The starting design was a nanobody set against the ATP-binding subunit of an ATP-dependent Clp protease from an Armatimonadota bacterium, possibly a single domain of that protein. All structures were computed, and every statement about binding is a prediction drawn from a modeled interface, not a measurement.

Target sequence: MWKQLTQKARKAVFLAVEEAGKLGYSHVAPEHLLLALIREEDCVAAKIMERSGVDLGTVRVELMERLSRGTEALGEGMQLTAEAKHVIDLAFDEGRRGNEEWIGTEHLLMGLARERHGVVGEILTAHGIDPEWIRSQLRNIQAGTLPFESESDISQAASQSA

Starting nanobody: QVQLQESGGGLVQAGDSLRLSCAASGRTDIIFTMGWFRQAPGKEREFVAGILLVNGSTHYADFVKGRFTISRDNVKNTVYLQMNSLKPEDTAVYYCAAKVGLGNLRNPEEYDYWGQGTQVTVSS

Here is the predicted structure of the unmutated complex.
């Protein structure tokens, strides 16, 4: 299933690992995934969140304040928390339910919204970003959005790693 | 598709060193983790060492006790296992593996691509 990630979704996962390591976490948590989506400003997930009227800079500050209290090393830290595993499972489930070939940042955001636990759940709830709202935004974006960011990584695979 | 090819195995005496290589080809840009595993006859495949490609951090099984070092050469898409102070109990087929997702780097079931293995035999 990880092979189905779009280029931007794959980058978001790499960014989440970087954030977990910088912040002293041994596992990648839903908060690190959300922080990564915010850092990837041009991804579909970030665009969807902005359509709620939220200031992503404000959300980043809230996340960093809560995450700055991590005390562990990333030693074995390519593992996910139980909640983050469920977020990923829900993201793939969303793609499967939509009969979609690729899992993009929009599916990662949906996984976060469906899991809706902890700080991530609090932030998404405060801004009205729930699964039904996300799906309605996706319908609008897909109707007007070129499929550039949803295209297969295979066609663009050569030397695309940063 | 990722292909992995191990090399560098052989027959050595206790106390000797060996360096294993694992060359990765194909869609190497999707790899999060490279790992080394080993399997002795009649035993389960066990974790030896892993390296996280995002930040280069390294992780080792307890039995390594500083004797082995995992490293990488990103230009050649190659991961190495330097094995020093070899013991007869290190005798096994050594496998290179690649993981394209997050998860438990010590769990062989979570690795997506495997090499064919290279035999290491340590005589007393």
């Amino acid at each position: 299933m990880w092979k189905q990630l779009t280029q931007k979704a794959r980058k978001a996962v790499f960014l989440a690992v970087e954030e977990a390591g910088k912040l002293g976490y041994s596992h990648v948590a839903p908060e690190h995934l959300l922080l990564a989506l915010i850092r990837e400003e041009d991804c579909v997930a970030a665009k969807i969140m902005e359509r709620s009227g939220v200031d992503l800079g404000t959300v980043r500050v809230e996340l960093m304040e809560r995450l700055s209290r991590g005390t562990e090393a990333l030693g074995e830290g390519m593992q996910l928390t139980a909640e983050a595993k469920h977020v990923i499972d829900l993201a793939f489930d969303e793609g499967r339910r939509g009969n979609e070939e690729w899992i993009g940042t929009e599916h990662l955001l949906m996984g976060l919204a469906r899991e809706r636990h902890g700080v991530v759940g609090e932030i998404l709830t405060a801004h009205g970003i729930d699964p039904e709202w996300i799906r309605s935004q996706l319908r609008n974006i897909q109707a007007g959005t070129l499929p550039f960011e949803s295209e297969s990584d295979i066609s663009q695979a050569a030397s695309q790693s940063a | 598709q990722v292909q992995l090819q191990e090399s560098g195995g052989g027959l050595v005496q206790a106390g000797d060193s060996l360096r294993l290589s694992c060359a990765a080809s194909g869609r190497t840009d999707i790899i999060f983790t490279m790992g080394w595993f080993r399997q002795a006859p009649g035993k389960e495949r066990e974790f030896v060492a892993g390296i996280l490609l995002v930040n280069g951090s390294t992780h080792y099984a307890d039995f390594v006790k500083g004797r082995f070092t995992i490293s990488r050469d990103n230009v050649k898409n190659t991961v190495y296992l330097q094995m020093n102070s070899l013991k007869p109990e290190d005798t096994a087929v050594y496998y290179c593996a690649a993981k394209v997702g997050l998860g438990n780097l010590r769990n062989p079931e979570e690795y997506d691509y495997w090499g064919q293995g290279t035999q290491v035999t340590v005589s007393s």

Numbering runs sequentially along each chain, without an antibody scheme. From CDR3, L102 reached among target W2, V13, V17, V28, M78 and L80, while R106 formed a salt bridge with target E76 and Y113 rested on target K3. In CDR1, I30 met target R10, and F32 covered target R10, V13 and F14. In CDR2, L52 lay against target M78, V54 against target F14, V17 and M78, and H59 against target E76.

Each variant was made from the template, meaning the best design up to that point.

## Variant 1

With I30P/F32Y in CDR1, predicted binding was far weaker. The original pair had covered target R10, V13 and F14, but the variant could not be placed reliably. Proline may have distorted the loop, or tyrosine's hydroxyl may have suited the nonpolar surface poorly.

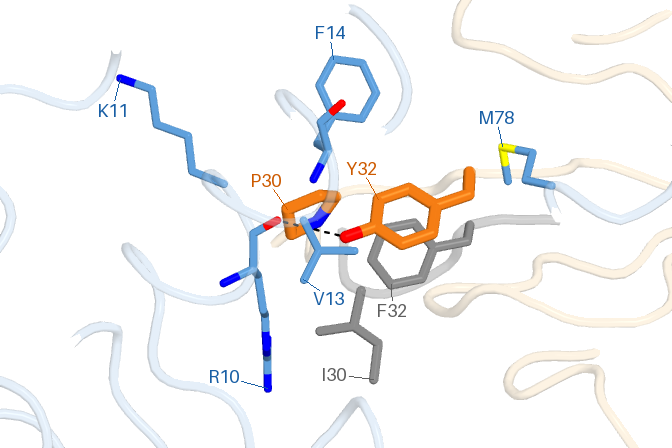
F32Y and I30P near target R10, V13 and F14, with old side chains gray, new ones orange and target residues blue. Here and below, any dashes link polar atoms that lie close in one sampled model; the description keeps to bonds found in a majority of the models.

## Variant 2

R27F/I30E/G103L was predicted to bind far more weakly. In the template, R27 had no lasting contact, I30 met target R10, and G103 grazed target M78 and Q79. No dependable arrangement emerged. Leucine may have crowded that target loop, although its effect was not isolated.

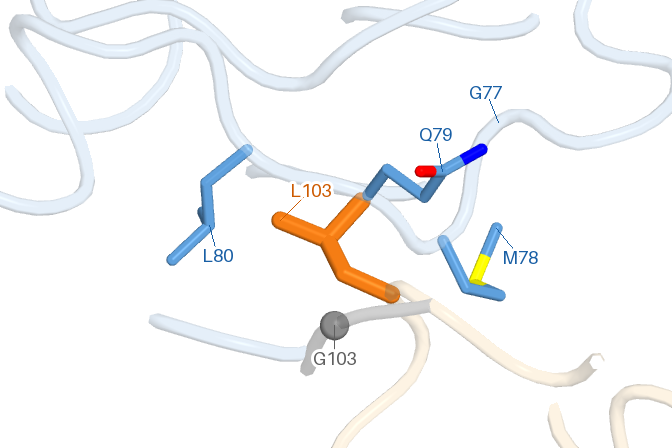
G103L laid onto the template's pose, beside target G77, M78, Q79 and L80.

## Variant 3

The CDR3 substitutions G101H/L102H greatly weakened predicted binding. G101 had skimmed target W2, and L102 had filled the adjoining hydrophobic patch. The variant's placement was uncertain, plausibly because polar imidazole rings are costly to bury there.

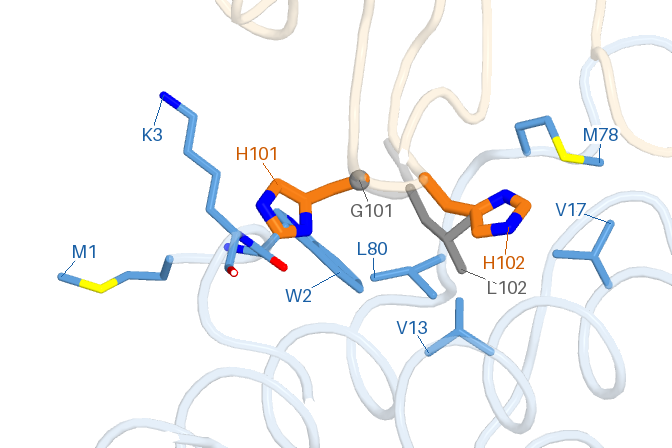
L102H and G101H overlaid on the template's pose, near target W2, V13, V17 and L80.

## Variant 4

For F32I/N55F/L102I, predicted binding was much weaker. F32 and L102 had shared target V13, while N55 in CDR2 only brushed target L74. All three replacements were hydrophobic, yet no convincing complex formed, suggesting that shape mattered as well as nonpolar character.

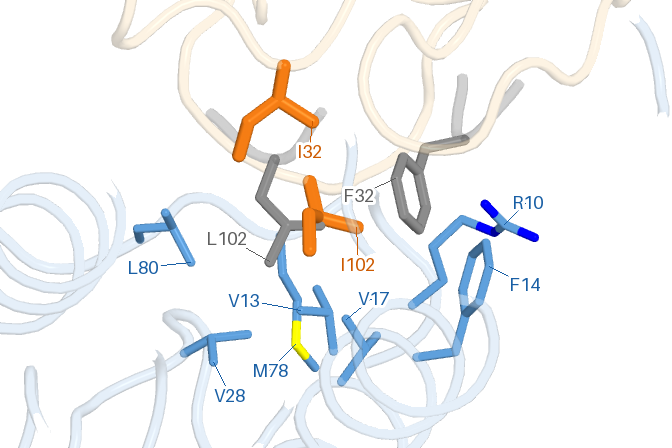
L102I and F32I among target V13, F14, V17, V28 and L80.

## Variant 5

V54I/K99I was predicted to bind much more weakly. V54 had fitted against target F14, V17 and M78, whereas K99 in CDR3 had no regular target partner. Without a reliable model, crowding at position 54 could not be distinguished from a disturbance of CDR3.

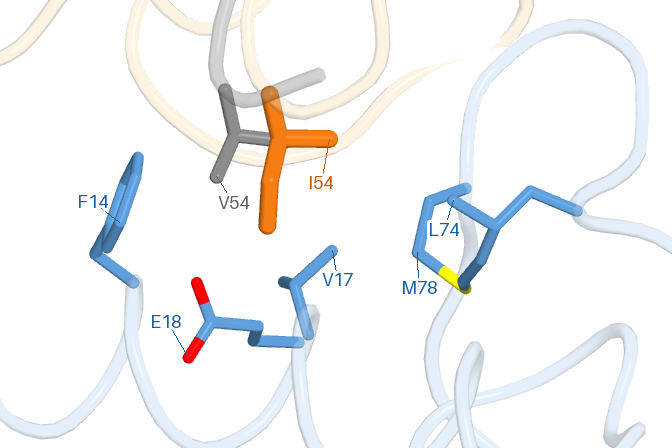
V54I beside target F14, V17 and M78.

## Variant 6

V54P/N107D left predicted binding about the same. Proline kept contact with target F14 and V17 but not M78, and binder position 107 stayed disengaged. The nanobody shifted, bringing its H59 against target G77 and breaking the salt bridge from its R106 to target E76. Gains and losses may have canceled, and the template was retained.

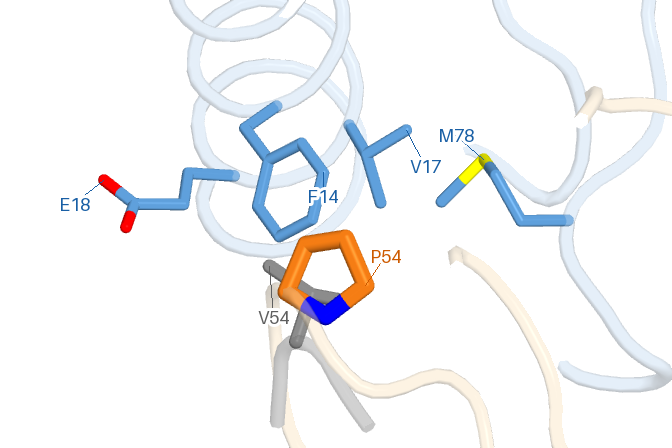
V54P beside target F14, V17, E18 and M78.

## Variant 7

Predicted binding fell sharply with R27I/I31L/G103Y. None of the replaced residues had made firm contact: I31 only grazed target F14, and G103 target M78 and Q79. The variant found no clear seat, perhaps because a tyrosine ring needed more room than glycine had left.

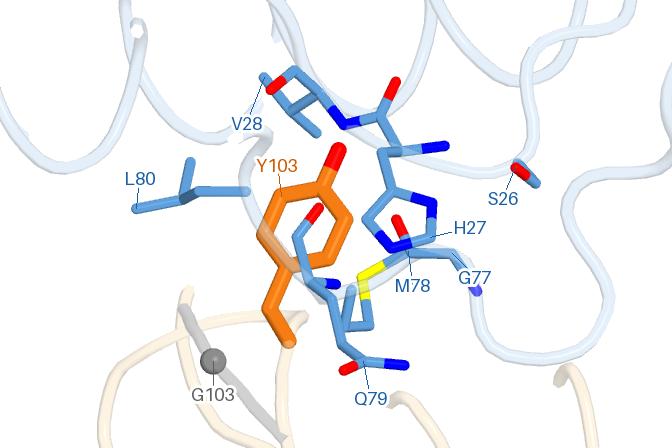
G103Y superimposed on the template's pose, near target V28, M78, Q79 and L80.

## Variant 8

L52V/G103A gave far weaker predicted binding. Both original residues had bordered target M78, and their replacements could not be located with confidence. Valine may have been too short, or even a methyl group at position 103 may have obstructed close approach.

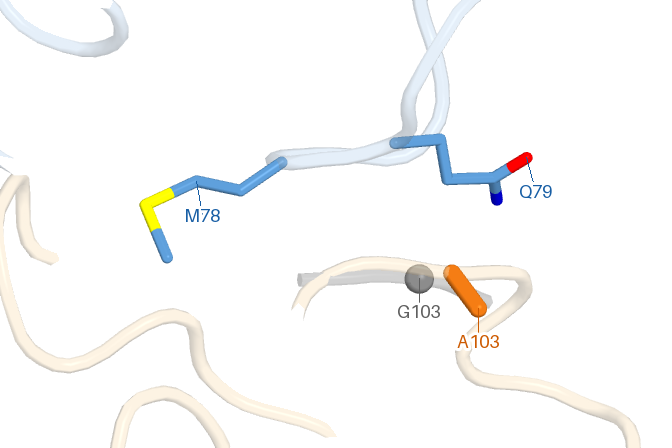
G103A next to target M78 and Q79.

## Variant 9

With L52F/V54P/G101L, the nanobody was predicted to bind far more weakly. The old contacts, of CDR2 around target M78 and of G101 with target W2, gave way to an uncertain placement. Since V54P had been tolerated in variant 6, added bulk at 52 or 101 was the likelier cause.

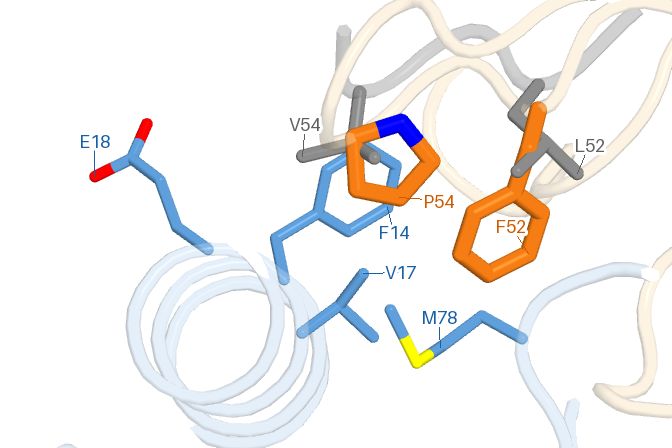
V54P and L52F near target F14, V17 and M78.

## Variant 10

G101I/N104T made predicted binding much weaker. These CDR3 positions had lightly touched target W2 and Q79, respectively, and no trustworthy new contacts could be assigned. The two β-branched replacements may have restricted the loop's shape.

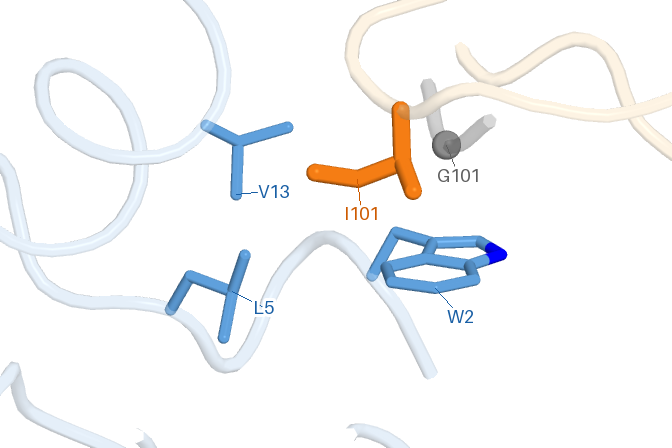
G101I near target W2, L5 and V13.

## Variant 11

Predicted binding was essentially unchanged by V54P/L105A. Proline again met target F14 and V17 while releasing M78, and neither residue at binder position 105 engaged the target. Binder L52 gained target V17, and binder H59 lay against target G77 and hydrogen-bonded to its backbone. These additions brought no evident advantage, so the template stayed.

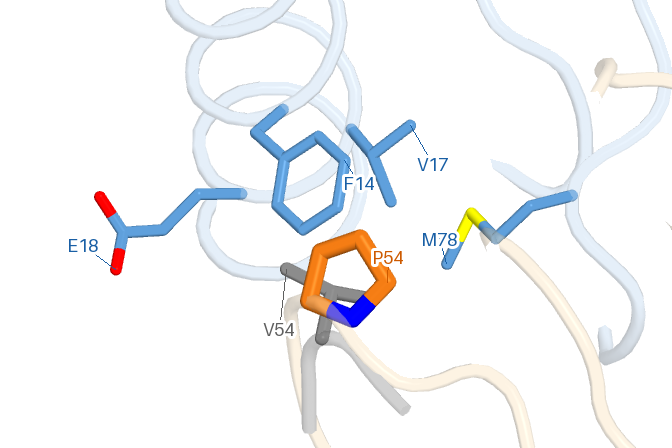
V54P with target F14, V17, E18 and M78.

## Variant 12

F32L/H59K was predicted to bind far more weakly. F32 had spanned target R10, V13 and F14, and H59 had adjoined target E76. Although lysine could in principle pair with that glutamate, no credible complex resulted. Loss of the broad aromatic face at 32 was one possible reason.

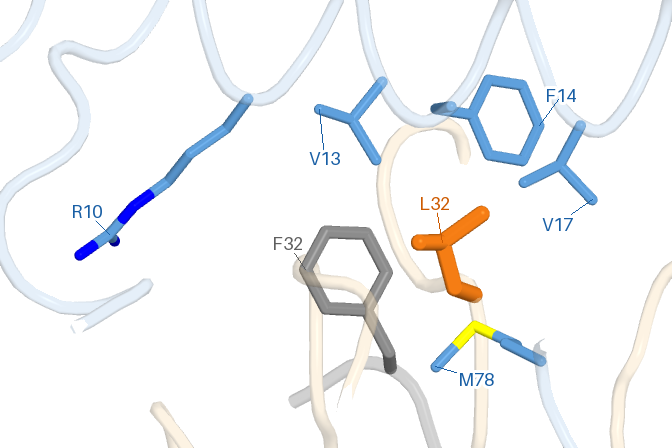
F32L facing target R10, V13 and F14.

## Variant 13

Much weaker predicted binding followed V100P/L102V. V100 had skirted target W2, K3 and R10, while L102 had reached into the hydrophobic patch. The new arrangement was unresolved, but valine shortens that reach and proline could have bent CDR3.

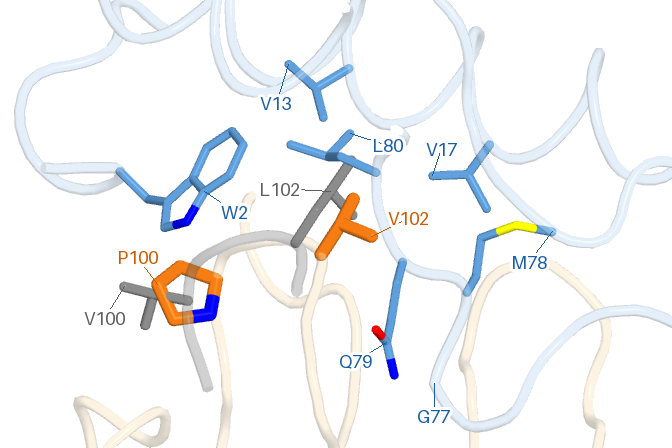
L102V and V100P near target W2, V13, V17 and L80.

## Variant 14

For F32R/G103H, predicted binding was far weaker. A charged group replaced the ring beside target V13 and F14, and a ring replaced the glycine beside target M78 and Q79. Either could explain why the nanobody no longer settled into a definite position.

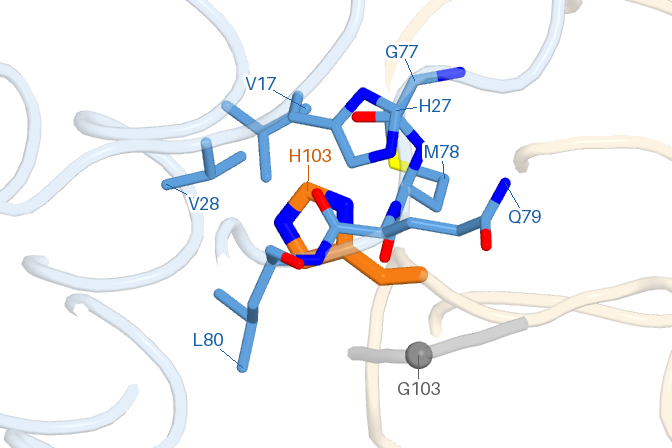
G103H laid onto the template's pose, near target V28, M78, Q79 and L80.

## Variant 15

L52F/H59Y/G103Y weakened predicted binding greatly. The original residues had lined the target loop at E76, M78 and Q79. Three larger aromatic side chains may have overfilled this edge, though the model was too uncertain to show their contacts.

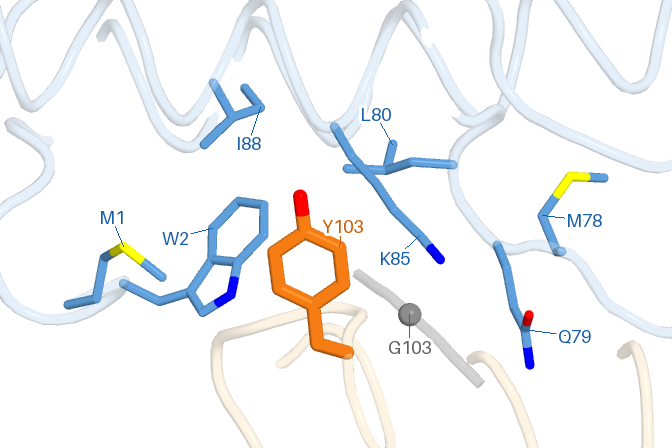
G103Y with target W2, M78, Q79 and L80.

## Variant 16

G103A/Y113F was predicted to bind much more weakly. It added a methyl near target Q79 and removed a hydroxyl from the ring on target K3, leaving no reliable placement. Every variant replacing G103 had fared badly, suggesting a need for glycine, although none changed it alone.

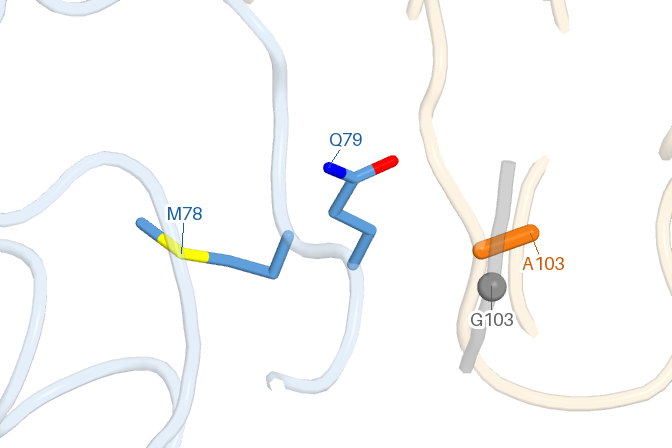
G103A beside target M78 and Q79.

## Variant 17

With I30E/V54P/N104D, predicted binding was far stronger, and this variant became the template. E30 still lay against target R10, now offering a complementary charge, though no salt bridge was seen. P54 retained target F14 and V17 but left M78. D104 rested on target M78, whereas N104 had only grazed target Q79.

The nanobody also shifted: its T33 hydrogen-bonded to target Q79, its L52 moved from target M78 to V17, and its N55 reached target V17 too. Because V54P had brought no net gain in variants 6 and 11, I30E, N104D or the combination probably mattered. The result also made I30E a less likely culprit in variant 2.

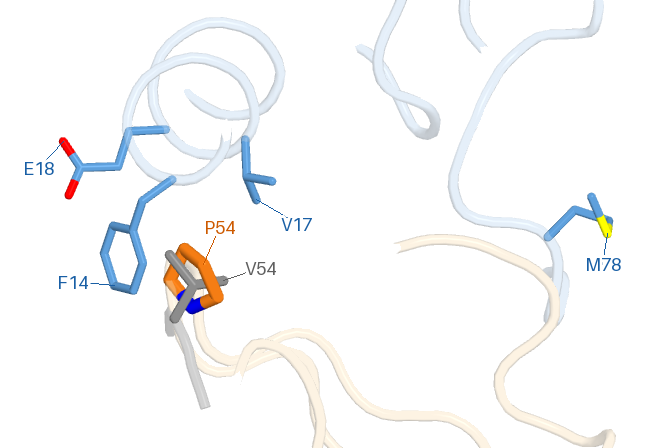
V54P alongside target F14, V17, E18 and M78.

## Variant 18

M34I/L105I was predicted to bind more tightly than the new template and was carried forward. Position 34 in CDR1 had no persistent target contact before or after. In CDR3, I105 kept leucine's packing and backbone-to-backbone hydrogen bond with target G77 but lost contact with target Q79. Binder H59 gained target G77, and binder R106 hydrogen-bonded to the backbone of target E76. The benefit may therefore have come indirectly, through loop positioning, and could not be assigned to either substitution.

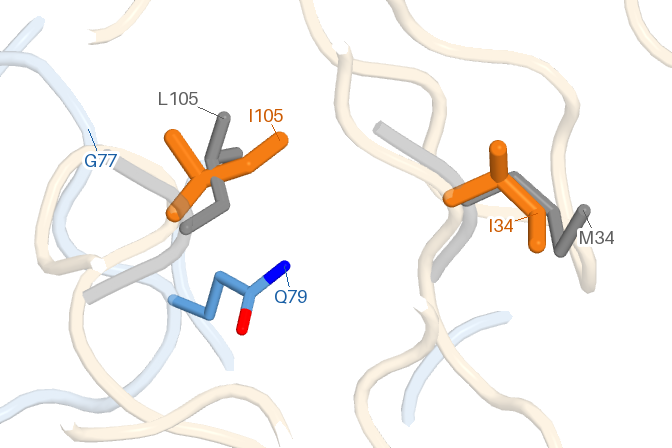
L105I and M34I, shown with target G77 and Q79.

## The resulting design

Variant 18 was the best overall, carrying I30E/M34I/V54P/N104D/L105I. It was predicted to bind far more tightly than the starting design, with moderate confidence in the modeled interface.

Final nanobody: QVQLQESGGGLVQAGDSLRLSCAASGRTDEIFTIGWFRQAPGKEREFVAGILLPNGSTHYADFVKGRFTISRDNVKNTVYLQMNSLKPEDTAVYYCAAKVGLGDIRNPEEYDYWGQGTQVTVSS

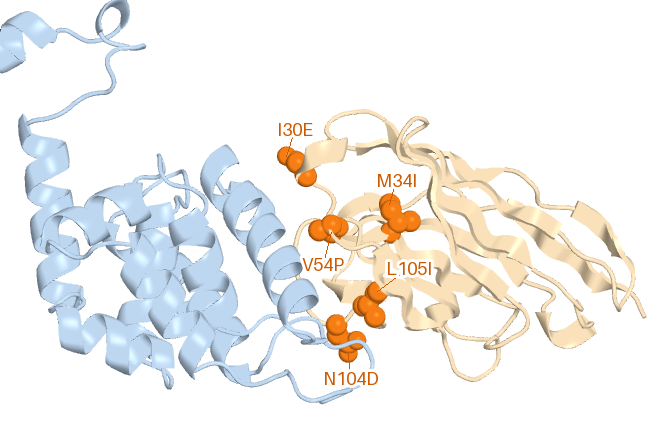
The whole final complex, with the target pale blue, the binder pale orange and side chains that differ from the start as orange spheres.

The predictions favored a closely fitted hydrophobic center: leucine at binder position 102 against target W2, V13, V17 and L80, phenylalanine at 32 across target R10, V13 and F14, and L52 with a compact P54 around target V17. Along the target's E76 to Q79 loop, they favored close approach and hydrogen bonds. Binder G103 and I105 paired backbone to backbone with target Q79 and G77, respectively, supported by binder T33, H59, D104 and R106. At the rim, binder E30 lay by target R10, and binder D112 and Y113 by target K3, placing acidic groups near basic ones.

The predictions disfavored variants that replaced binder F32 or L102, even conservatively, or put a side chain on G101 or G103. Those substitutions always came with others, so the lesson is an inference: keep the two hydrophobic anchors, leave the flanking glycines in place, and seek gains in the surrounding positions.